# Reading a minibinder interface on a beta-sandwich domain

Target, an LtfC/p132/Gp6 beta-sandwich domain-containing protein: MVEVTELGRELQRVTVILSAGSTWEVTLTPVTFPADTKVTLTMGDRTFPATVTADSVSWRLAPVDTDPIPAGAQVRVHCLFPDTPTPTPVAWLKGTVQRDD

Starting minibinder, 87 residues: GRIIFKNSEKIAKKDAKLLKKIKKENGLSFEELEKLIQRASFMARNVVLILKYLLDESDDEDFSSSERKFLKKMYNNQKLKASKLQQ

Backbone model:
Amino acid sequence: MVEVTELGRELQRVTVILSAGSTWEVTLTPVTFPADTKVTLTMGDRTFPATVTADSVSWRLAPVDTDPIPAGAQVRVHCLFPDTPTPTPVAWLKGTVQRDD
Amino acid sequence: GRIIFKNSEKIAKKDAKLLKKIKKENGLSFEELEKLIQRASFMARNVVLILKYLLDESDDEDFSSSERKFLKKMYNNQKLKASKLQQ
């Protein structure tokens, strides 16, 4: 029974690579989410909602949003699943920002 | 933009071992097994990795013939889903 609570517990690690003056556009596909799932990306103290479709999650972030984010900033991606009576928040991805300026 | 995924194979191997243990200790229906595999990862390519290790690192005592056939069907469906964007 302890093993059921450990399933999927170790988060997928990611590195987000940002470049000065560049648009950061990423699409994660295919994913499997219930309809109306919300997804957010946090990099440091900045939070960015994703565009979520039936099988994809994407961001398109302009340099004004990403240029201020330092190398080493913590990356977190969370899902909010549309359960009743209360939506379910789930951590999905974790990692750090690297810059290739 | 770029994003690099790390530790995918390590996580998939760990989760496959956990799924085998859960199945052995609890006796799961096909539906319960499918739900647990899907709960472990939301991305089709990570689900493909979990299923690959379940099939490669199991024997007849881990899964019956019908269970293995179910897992192979699930693997093929997820692999096709994961490769759609290559076209």

The binder's strand pairs with the target strand running from Gln12 to Ile17, while its first two helices meet the target's N-terminal segment. A binder loop lies against target Phe33, Phe81 and Trp92, and the fourth helix reaches the target loop around Pro30.

All structures and binding effects here are computed predictions, not experimental measurements. Each mutant is made from the parent, the best binder so far.

## The hydrophobic patch and the paired strand

We begin by mutating methionine 43 to phenylalanine and alanine 82 to valine. Met43, in the binder loop, rests on target Trp92, and Ala82, in the fourth helix, grazes target Pro30. The substitutions are predicted to enhance affinity, and this mutant becomes the parent. Phe43 reaches target Leu28 and Val31 as well as Trp92, while Val82 makes no lasting contact. The ring probably fills this hydrophobic patch better, though neither mutation is tested alone.

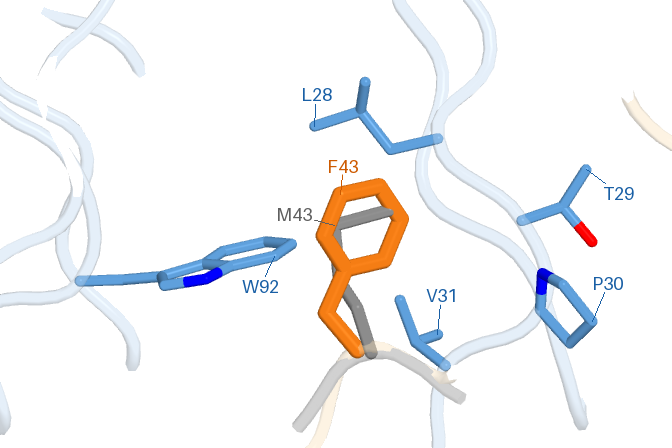
Methionine 43 to phenylalanine, with the old side chain gray, the new one orange, and target residues including Leu28, Val31 and Trp92 blue. In every panel, a dashed line is a polar contact in that particular model; the text counts only contacts that most of the models share.

Next come lysine 6 to glutamate and lysine 81 to arginine. Lys6, in the strand, hydrogen-bonds through its backbone to target Gln12 and Arg13; Lys81, in the fourth helix, only brushes target Pro30. This variant is expected to bind more strongly than the parent, so both mutations are kept. Glu6 still lies against Arg13 and hydrogen-bonds to target Thr15. Arg81 rests on Pro30 and bonds to target Thr32 and the Val31 backbone. Either may help, and an acid plausibly suits the positive Arg13 better than lysine does.

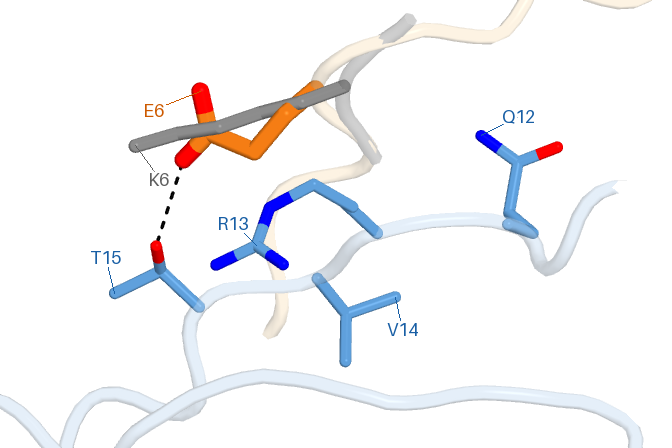
Lysine 6 to glutamate, beside target Gln12 through Thr15.

Now change phenylalanine 5 to aspartate and asparagine 7 to serine. From the strand, Phe5 contacts target Gln12, Val14, Leu28 and Leu93; just beyond it, Asn7 hydrogen-bonds to target Leu11, Gln12 and Arg13. Modeling suggests that the binder loses much affinity, and the parent stands. Asp5 bonds only to Gln12, and Ser7 only to the Arg13 backbone. Placing a charge among hydrophobic residues is probably costly, as is thinning the hydrogen bonds.

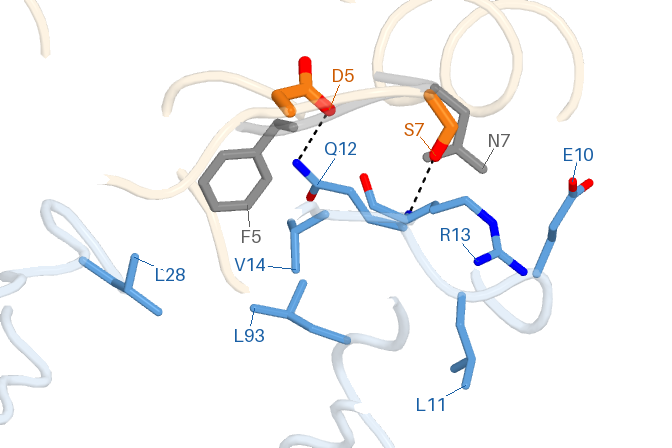
Phenylalanine 5 to aspartate and asparagine 7 to serine, near target Gln12, Arg13, Val14 and Leu28.

## The binder loop and its neighbors

One mutant combines arginine 39 to glutamate, alanine 44 to tyrosine and tyrosine 53 to phenylalanine. Arg39, in the second helix, sits near the like-charged target Arg9. In the third helix, Ala44 shares a backbone hydrogen bond with target Pro30, and Tyr53 has no stable contact. These substitutions reduce predicted affinity and are dropped. Tyr44 keeps the bond and adds target Thr32, but binder Phe43 loses target Leu28; Glu39 and Phe53 hold nothing steadily. Bulk at 44 may disturb the adjacent packing.

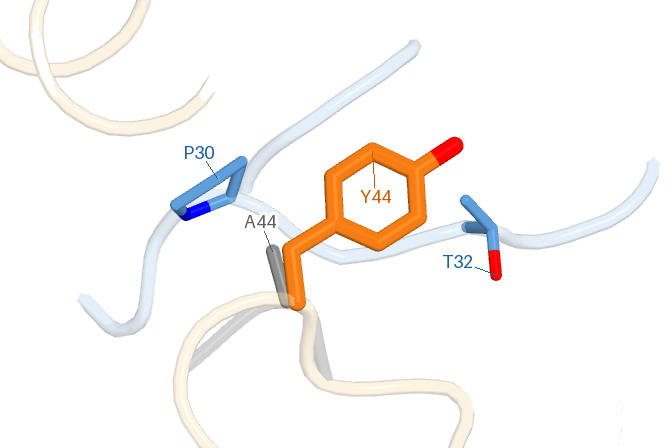
Alanine 44 to tyrosine, with target Pro30 and Thr32.

Take arginine 39 to glutamine with phenylalanine 43 to valine, altering the neighbor of target Arg9 and the ring over target Leu28, Thr29, Val31 and Trp92. The variant is expected to bind far more weakly than the parent. Gln39 has no steady partner, and Val43 reaches only Trp92. Valine seems too short to span the patch.

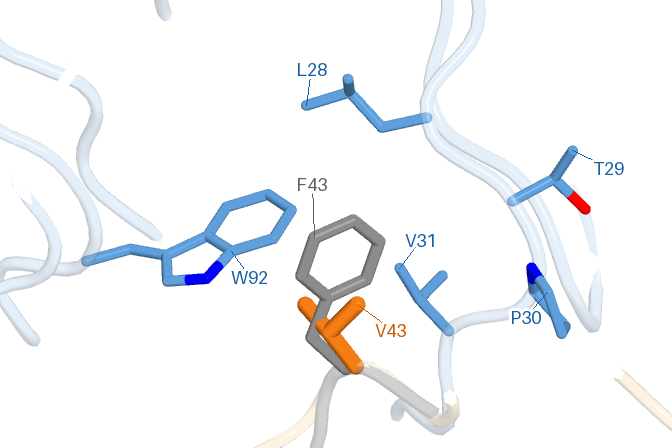
Phenylalanine 43 to valine, with target Leu28, Val31 and Trp92.

The same ring changes again in phenylalanine 43 to tryptophan, paired with lysine 21 to arginine in the first helix, where Lys21 forms a salt bridge with target Glu3. In the model, the binder loses affinity. Arg21 preserves the bridge, while Trp43 touches target Val31 and Trp92 but misses Leu28 and Thr29. Shape therefore appears to matter at 43, beyond size alone.

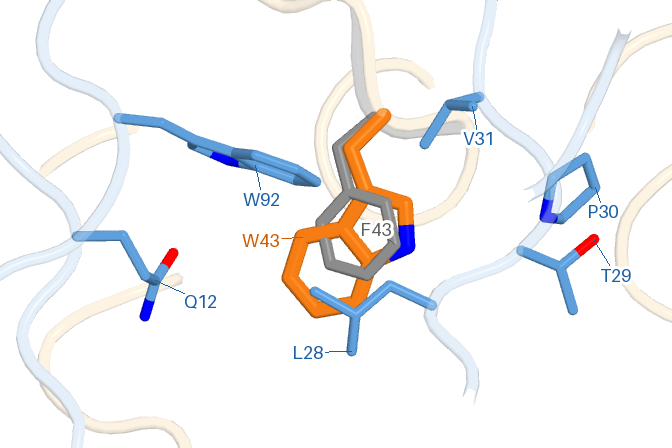
Phenylalanine 43 to tryptophan, near target Leu28, Val31 and Trp92.

Consider alanine 44 to arginine with arginine 81 to glutamate. Both original residues lie on target Pro30, and Arg81 also bonds to target Val31 and Thr32. The substitutions lower computed affinity, leaving the parent unchanged. Arg44 gains a hydrogen bond to Thr32, but Glu81 scarcely reaches Pro30. Glutamate cannot donate a hydrogen bond to a backbone carbonyl, and the new arginine apparently does not compensate.

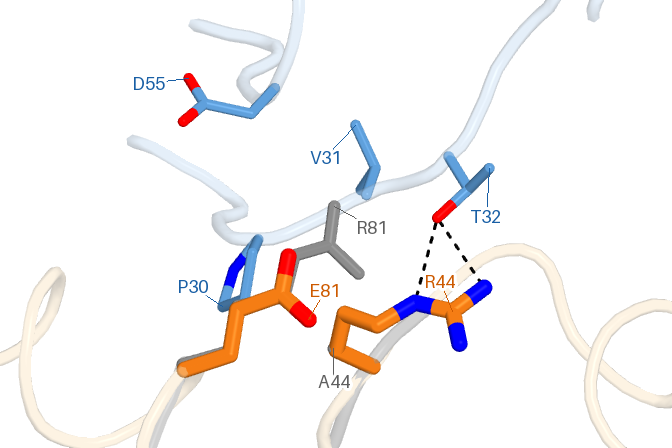
Alanine 44 to arginine and arginine 81 to glutamate, with target Pro30, Val31, Thr32 and Asp55.

## The flanking helices and the patch between them

Now mutate glutamate 25 to lysine, leucine 85 to alanine and glutamine 86 to asparagine. Binder Glu25, in the first helix, lies near the like-charged target Glu3. In the fourth helix, Leu85 covers target Thr29 and Pro30, and Gln86 has no regular partner. We expect stronger binding from this variant, which becomes the parent. Lys25 touches target Met1 and takes over the Glu3 salt bridge from binder Lys21. Ala85 keeps both contacts, and Asn86 adds none. Charge matching is a tempting explanation, but the contributions are not separated.

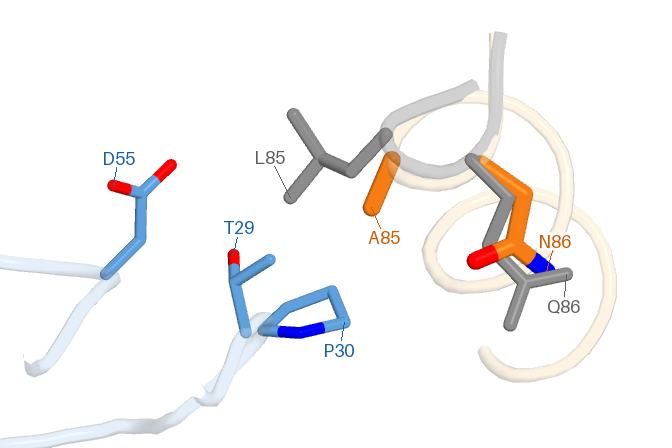
Leucine 85 to alanine and glutamine 86 to asparagine, near target Thr29, Pro30 and Asp55.

Glutamate 6 to isoleucine and arginine 81 to methionine replace side chains that hydrogen-bond to target Thr15 and to target Val31 and Thr32, respectively. Modeling indicates a large loss of affinity. Those bonds disappear, although Ile6 keeps its backbone pairing with target Arg13. The binder also shifts, and its Ser8 and Ile11 leave target Gln12. The polar side chains may help hold it in position.

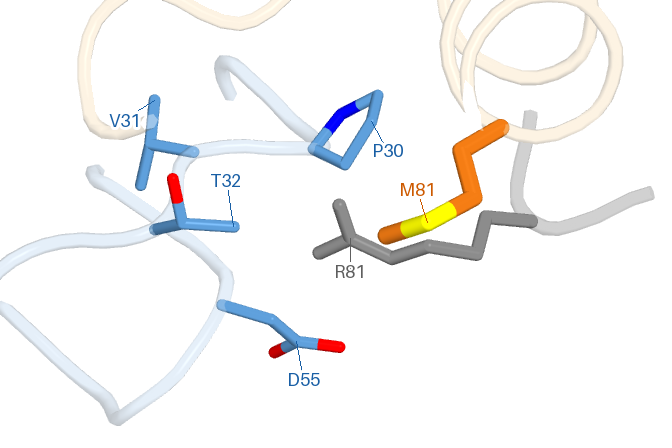
Arginine 81 to methionine, with target Pro30, Val31 and Thr32.

Another mutant carries lysine 25 to glutamate, phenylalanine 42 to isoleucine and phenylalanine 43 to methionine. Lys25 pairs with target Glu3, and Phe43 covers its patch. Phe42, also in the loop, sits among target Phe33, Cys79, Phe81 and Trp92, with a backbone bond to Thr32. The substitutions are predicted to reduce affinity. Binder Glu25 disengages, Met43 keeps the ring's partners, and Ile42 gains target Val31 but loses Cys79, Phe81 and the backbone bond. A poorer fit at 42 is a plausible cause.

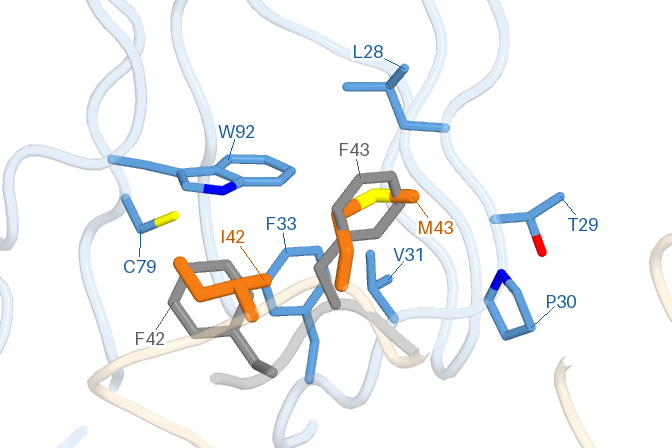
Phenylalanine 42 to isoleucine and phenylalanine 43 to methionine, near target Leu28, Phe33, Cys79 and Trp92.

Lysine 21 to isoleucine and lysine 25 to glutamate change two residues touching target Glu3, the latter through a salt bridge. This variant is expected to bind on par with the parent, which is retained. Ile21 still touches Glu3, while binder Glu25 puts a like charge beside it. The exposed salt bridge thus seems dispensable, unless Ile21 offsets its loss, so we cannot credit the earlier gain to Lys25 alone.

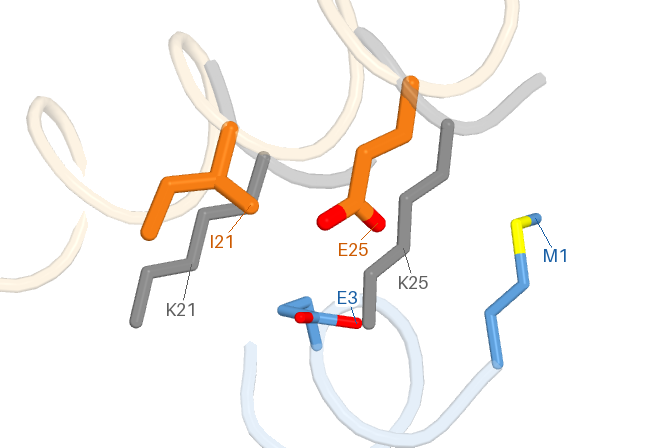
Lysine 25 to glutamate and lysine 21 to isoleucine, with target Met1 and Glu3.

Next are isoleucine 22 to threonine and phenylalanine 42 to valine. Ile22, in the first helix, lies on target Glu3 and Val4, and Phe42 meets the target's aromatic cluster and Cys79. The calculations suggest that the binder loses affinity. Thr22 retains only Val4, and neighboring binder residues lose their packing against Glu3. Val42 keeps the aromatic partners but misses Cys79. Both smaller side chains probably pack less fully.

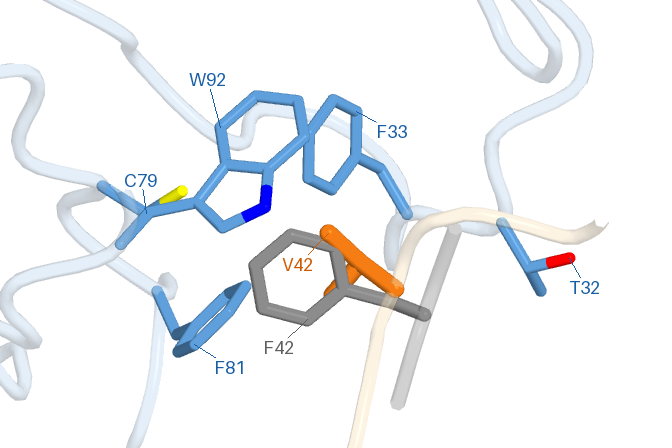
Phenylalanine 42 to valine, among target Phe33, Cys79, Phe81 and Trp92.

## Along the strand and across the helical face

Glutamate 6 to proline comes with arginine 39 to glutamate. Binder Glu6 bonds to target Arg13 and Thr15, while Arg39 in this parent just grazes target Val4. The substitutions reduce modeled affinity. Pro6 touches target Arg13 and Val14 but makes neither hydrogen bond, and Glu39 has no persistent contact. Proline lacks a backbone amide hydrogen and fits strands poorly, which likely weakens the pairing.

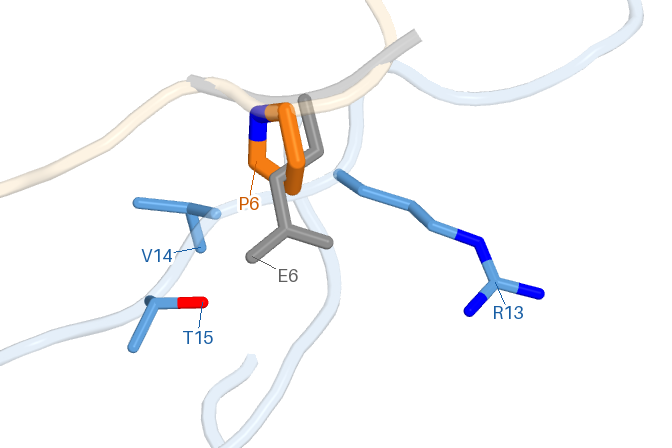
Glutamate 6 to proline, beside target Arg13, Val14 and Thr15.

Now combine serine 8 to threonine, isoleucine 22 to glutamate and phenylalanine 43 to leucine. Ser8, opening the first helix, bonds to target Gln12; Ile22 touches target Glu3 and Val4; Phe43 spans target Leu28, Val31 and Trp92. Weaker binding than the parent's is expected. Thr8 preserves its bond, but Glu22 merely brushes target Val2, and Leu43 holds only Leu28. Lost hydrophobic packing at either site could explain the result.

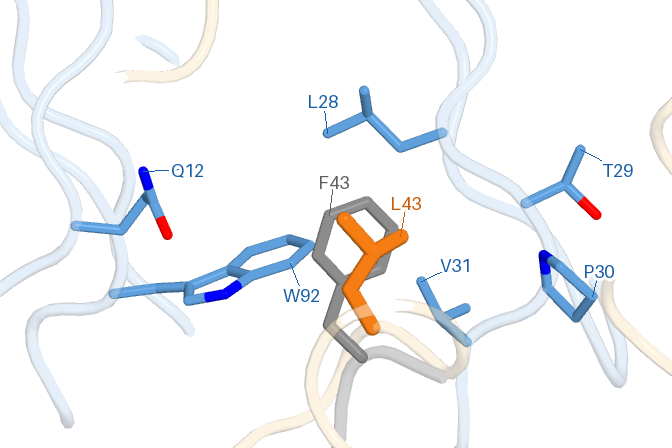
Phenylalanine 43 to leucine, with target Leu28, Val31 and Trp92.

Take glycine 1 to tyrosine, glutamate 6 to glutamine and arginine 81 to tryptophan. The original residues hydrogen-bond, in turn, to target Glu25, to Arg13 and Thr15, and to Val31 and Thr32. Modeling points to a steep loss of affinity. Of those bonds, only the backbone link to Arg13 survives. Tyr1 skims target Ile17, and Trp81 rests on target Pro30 and Asp55. Added aromatic surface apparently cannot replace these polar contacts.

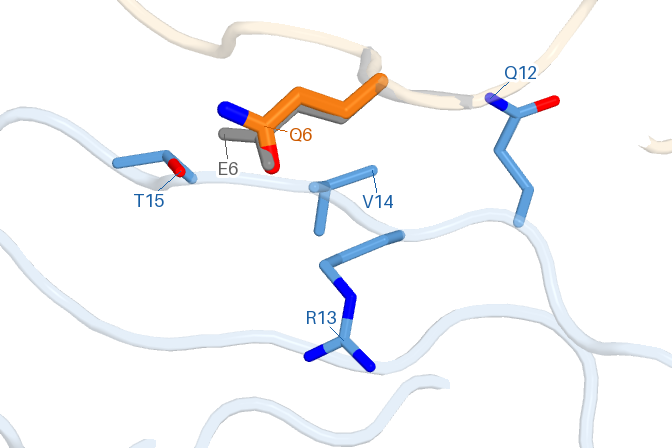
Glutamate 6 to glutamine, beside target Gln12 through Thr15.

Isoleucine 22 to leucine is paired with phenylalanine 43 to valine, revisiting the contacts with target Glu3 and Val4 and with the hydrophobic patch. The substitutions sharply reduce predicted affinity. Leu22 keeps both partners, whereas Val43 again reaches only target Trp92. Two mutants with large losses now share Val43, which strengthens the case against it.

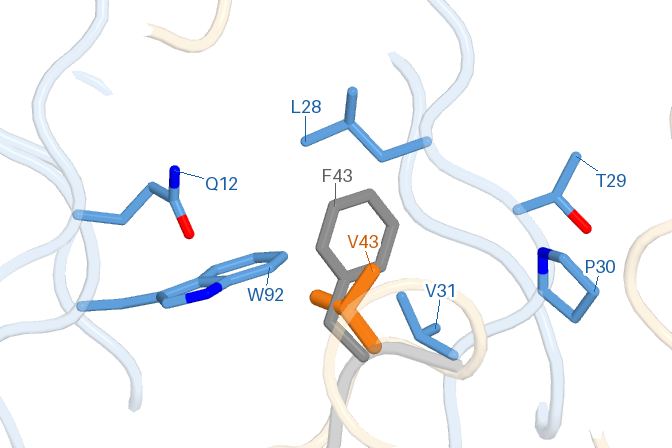
Phenylalanine 43 to valine, near target Gln12, Leu28, Val31 and Trp92.

Consider aspartate 15 to threonine and alanine 85 to tryptophan. Asp15, in the first helix, lies on target Leu7 and bonds to the Gly8 backbone; Ala85 touches target Thr29 and Pro30. This variant is expected to bind far more weakly than the parent. Binder Thr15 loses the bond and hardly meets Leu7, while Trp85 gains no new partner. The aspartate may be an anchor, although bulk at 85 could also contribute.

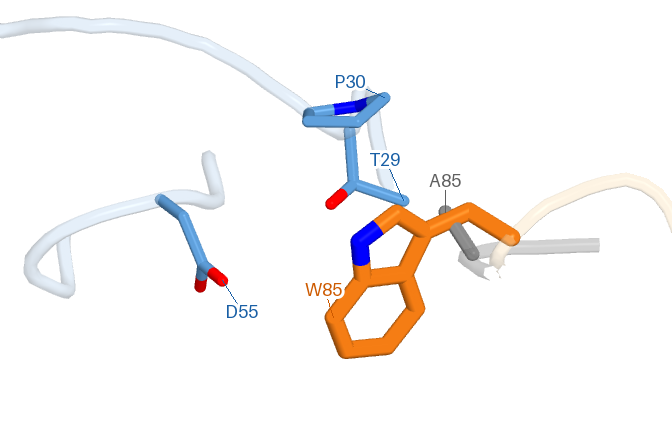
Alanine 85 to tryptophan, with target Thr29, Pro30 and Asp55.

Now change phenylalanine 5 to leucine and asparagine 26 to valine. Phe5 nestles against target Gln12, Val14, Leu28 and Leu93, and Asn26, in the first helix, touches target Met1. Modeling suggests a large drop in affinity. The binder cannot be placed reliably, so there are no contacts to explain it. Together with the aspartate mutant, this hints that position 5 needs its ring.

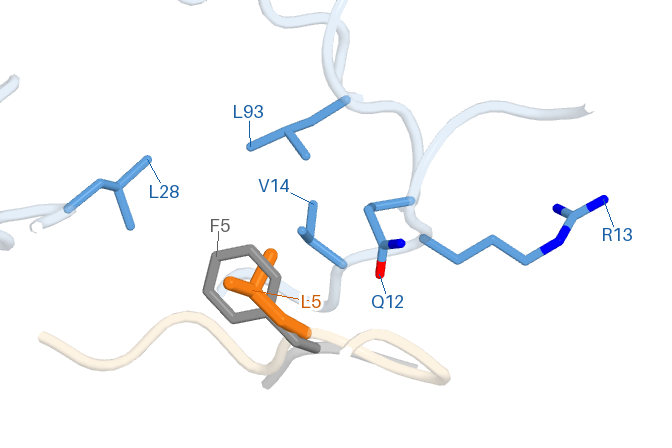
Phenylalanine 5 to leucine, with target Gln12, Val14, Leu28 and Leu93.

Isoleucine 4 to histidine comes with leucine 36 to tyrosine. Ile4, in the strand, pairs with the backbone of target Thr15 and touches Ile17; Leu36, in the second helix, meets target Leu7. The substitutions are predicted to be about neutral for affinity, and the parent stays. His4 keeps both contacts and Tyr36 adds target Val4, though binder Gly1 loses its backbone bond. Both positions seem tolerant, unless opposing effects cancel.

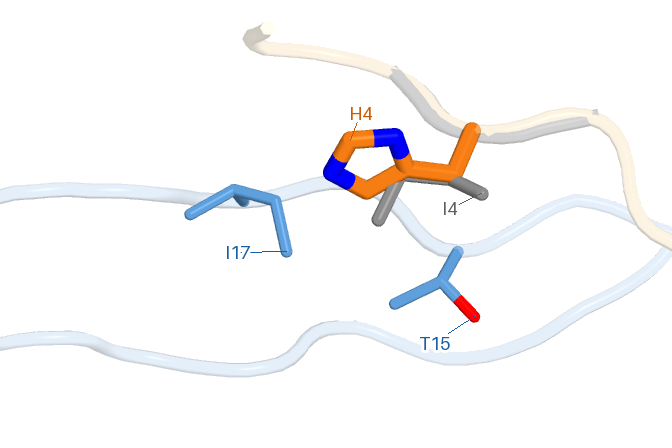
Isoleucine 4 to histidine, beside target Thr15 and Ile17.

## The whole interface

The best design overall: GRIIFENSEKIAKKDAKLLKKIKKKNGLSFEELEKLIQRASFFARNVVLILKYLLDESDDEDFSSSERKFLKKMYNNQKLRVSKANQ

It carries Glu6, Lys25, Phe43, Arg81, Val82, Ala85 and Asn86. Its interface is modeled with confidence, and it is predicted to bind far better than the starting design.

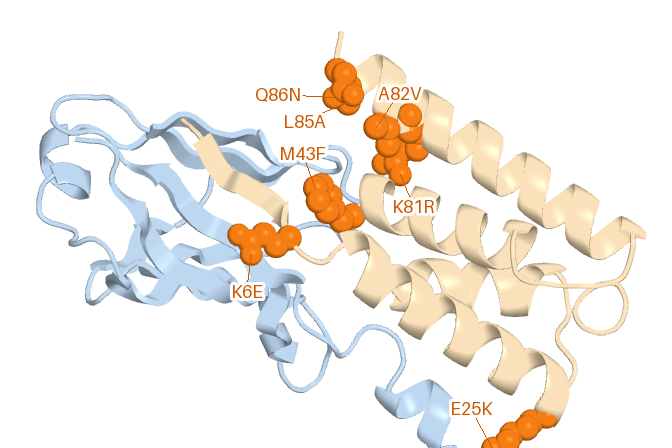
The final complex, with the target pale blue, the binder pale orange, and side chains that differ from the start as orange spheres.

The predictions favor phenylalanine at three binder positions: 5 against target Val14, Leu28 and Leu93; 42 among target Phe33, Cys79, Phe81 and Trp92; and 43 across target Leu28, Val31 and Trp92. Around them, they favor an intact paired strand and well-placed polar side chains: glutamate at 6 for target Thr15, aspartate at 15 for the target Gly8 backbone, and arginine at 81 for target Val31 and Thr32. A hydrophobic residue appears to suit binder position 22, and alanine suits 44 and 85. Positions 4, 21, 25 and 36 look more permissive.

Because every mutant carries several mutations, these preferences remain inferences. The models argue against replacing the three phenylalanines, putting proline in the strand, crowding positions 44 and 85, and trading the hydrogen bonds at 6 and 81 for hydrophobic bulk.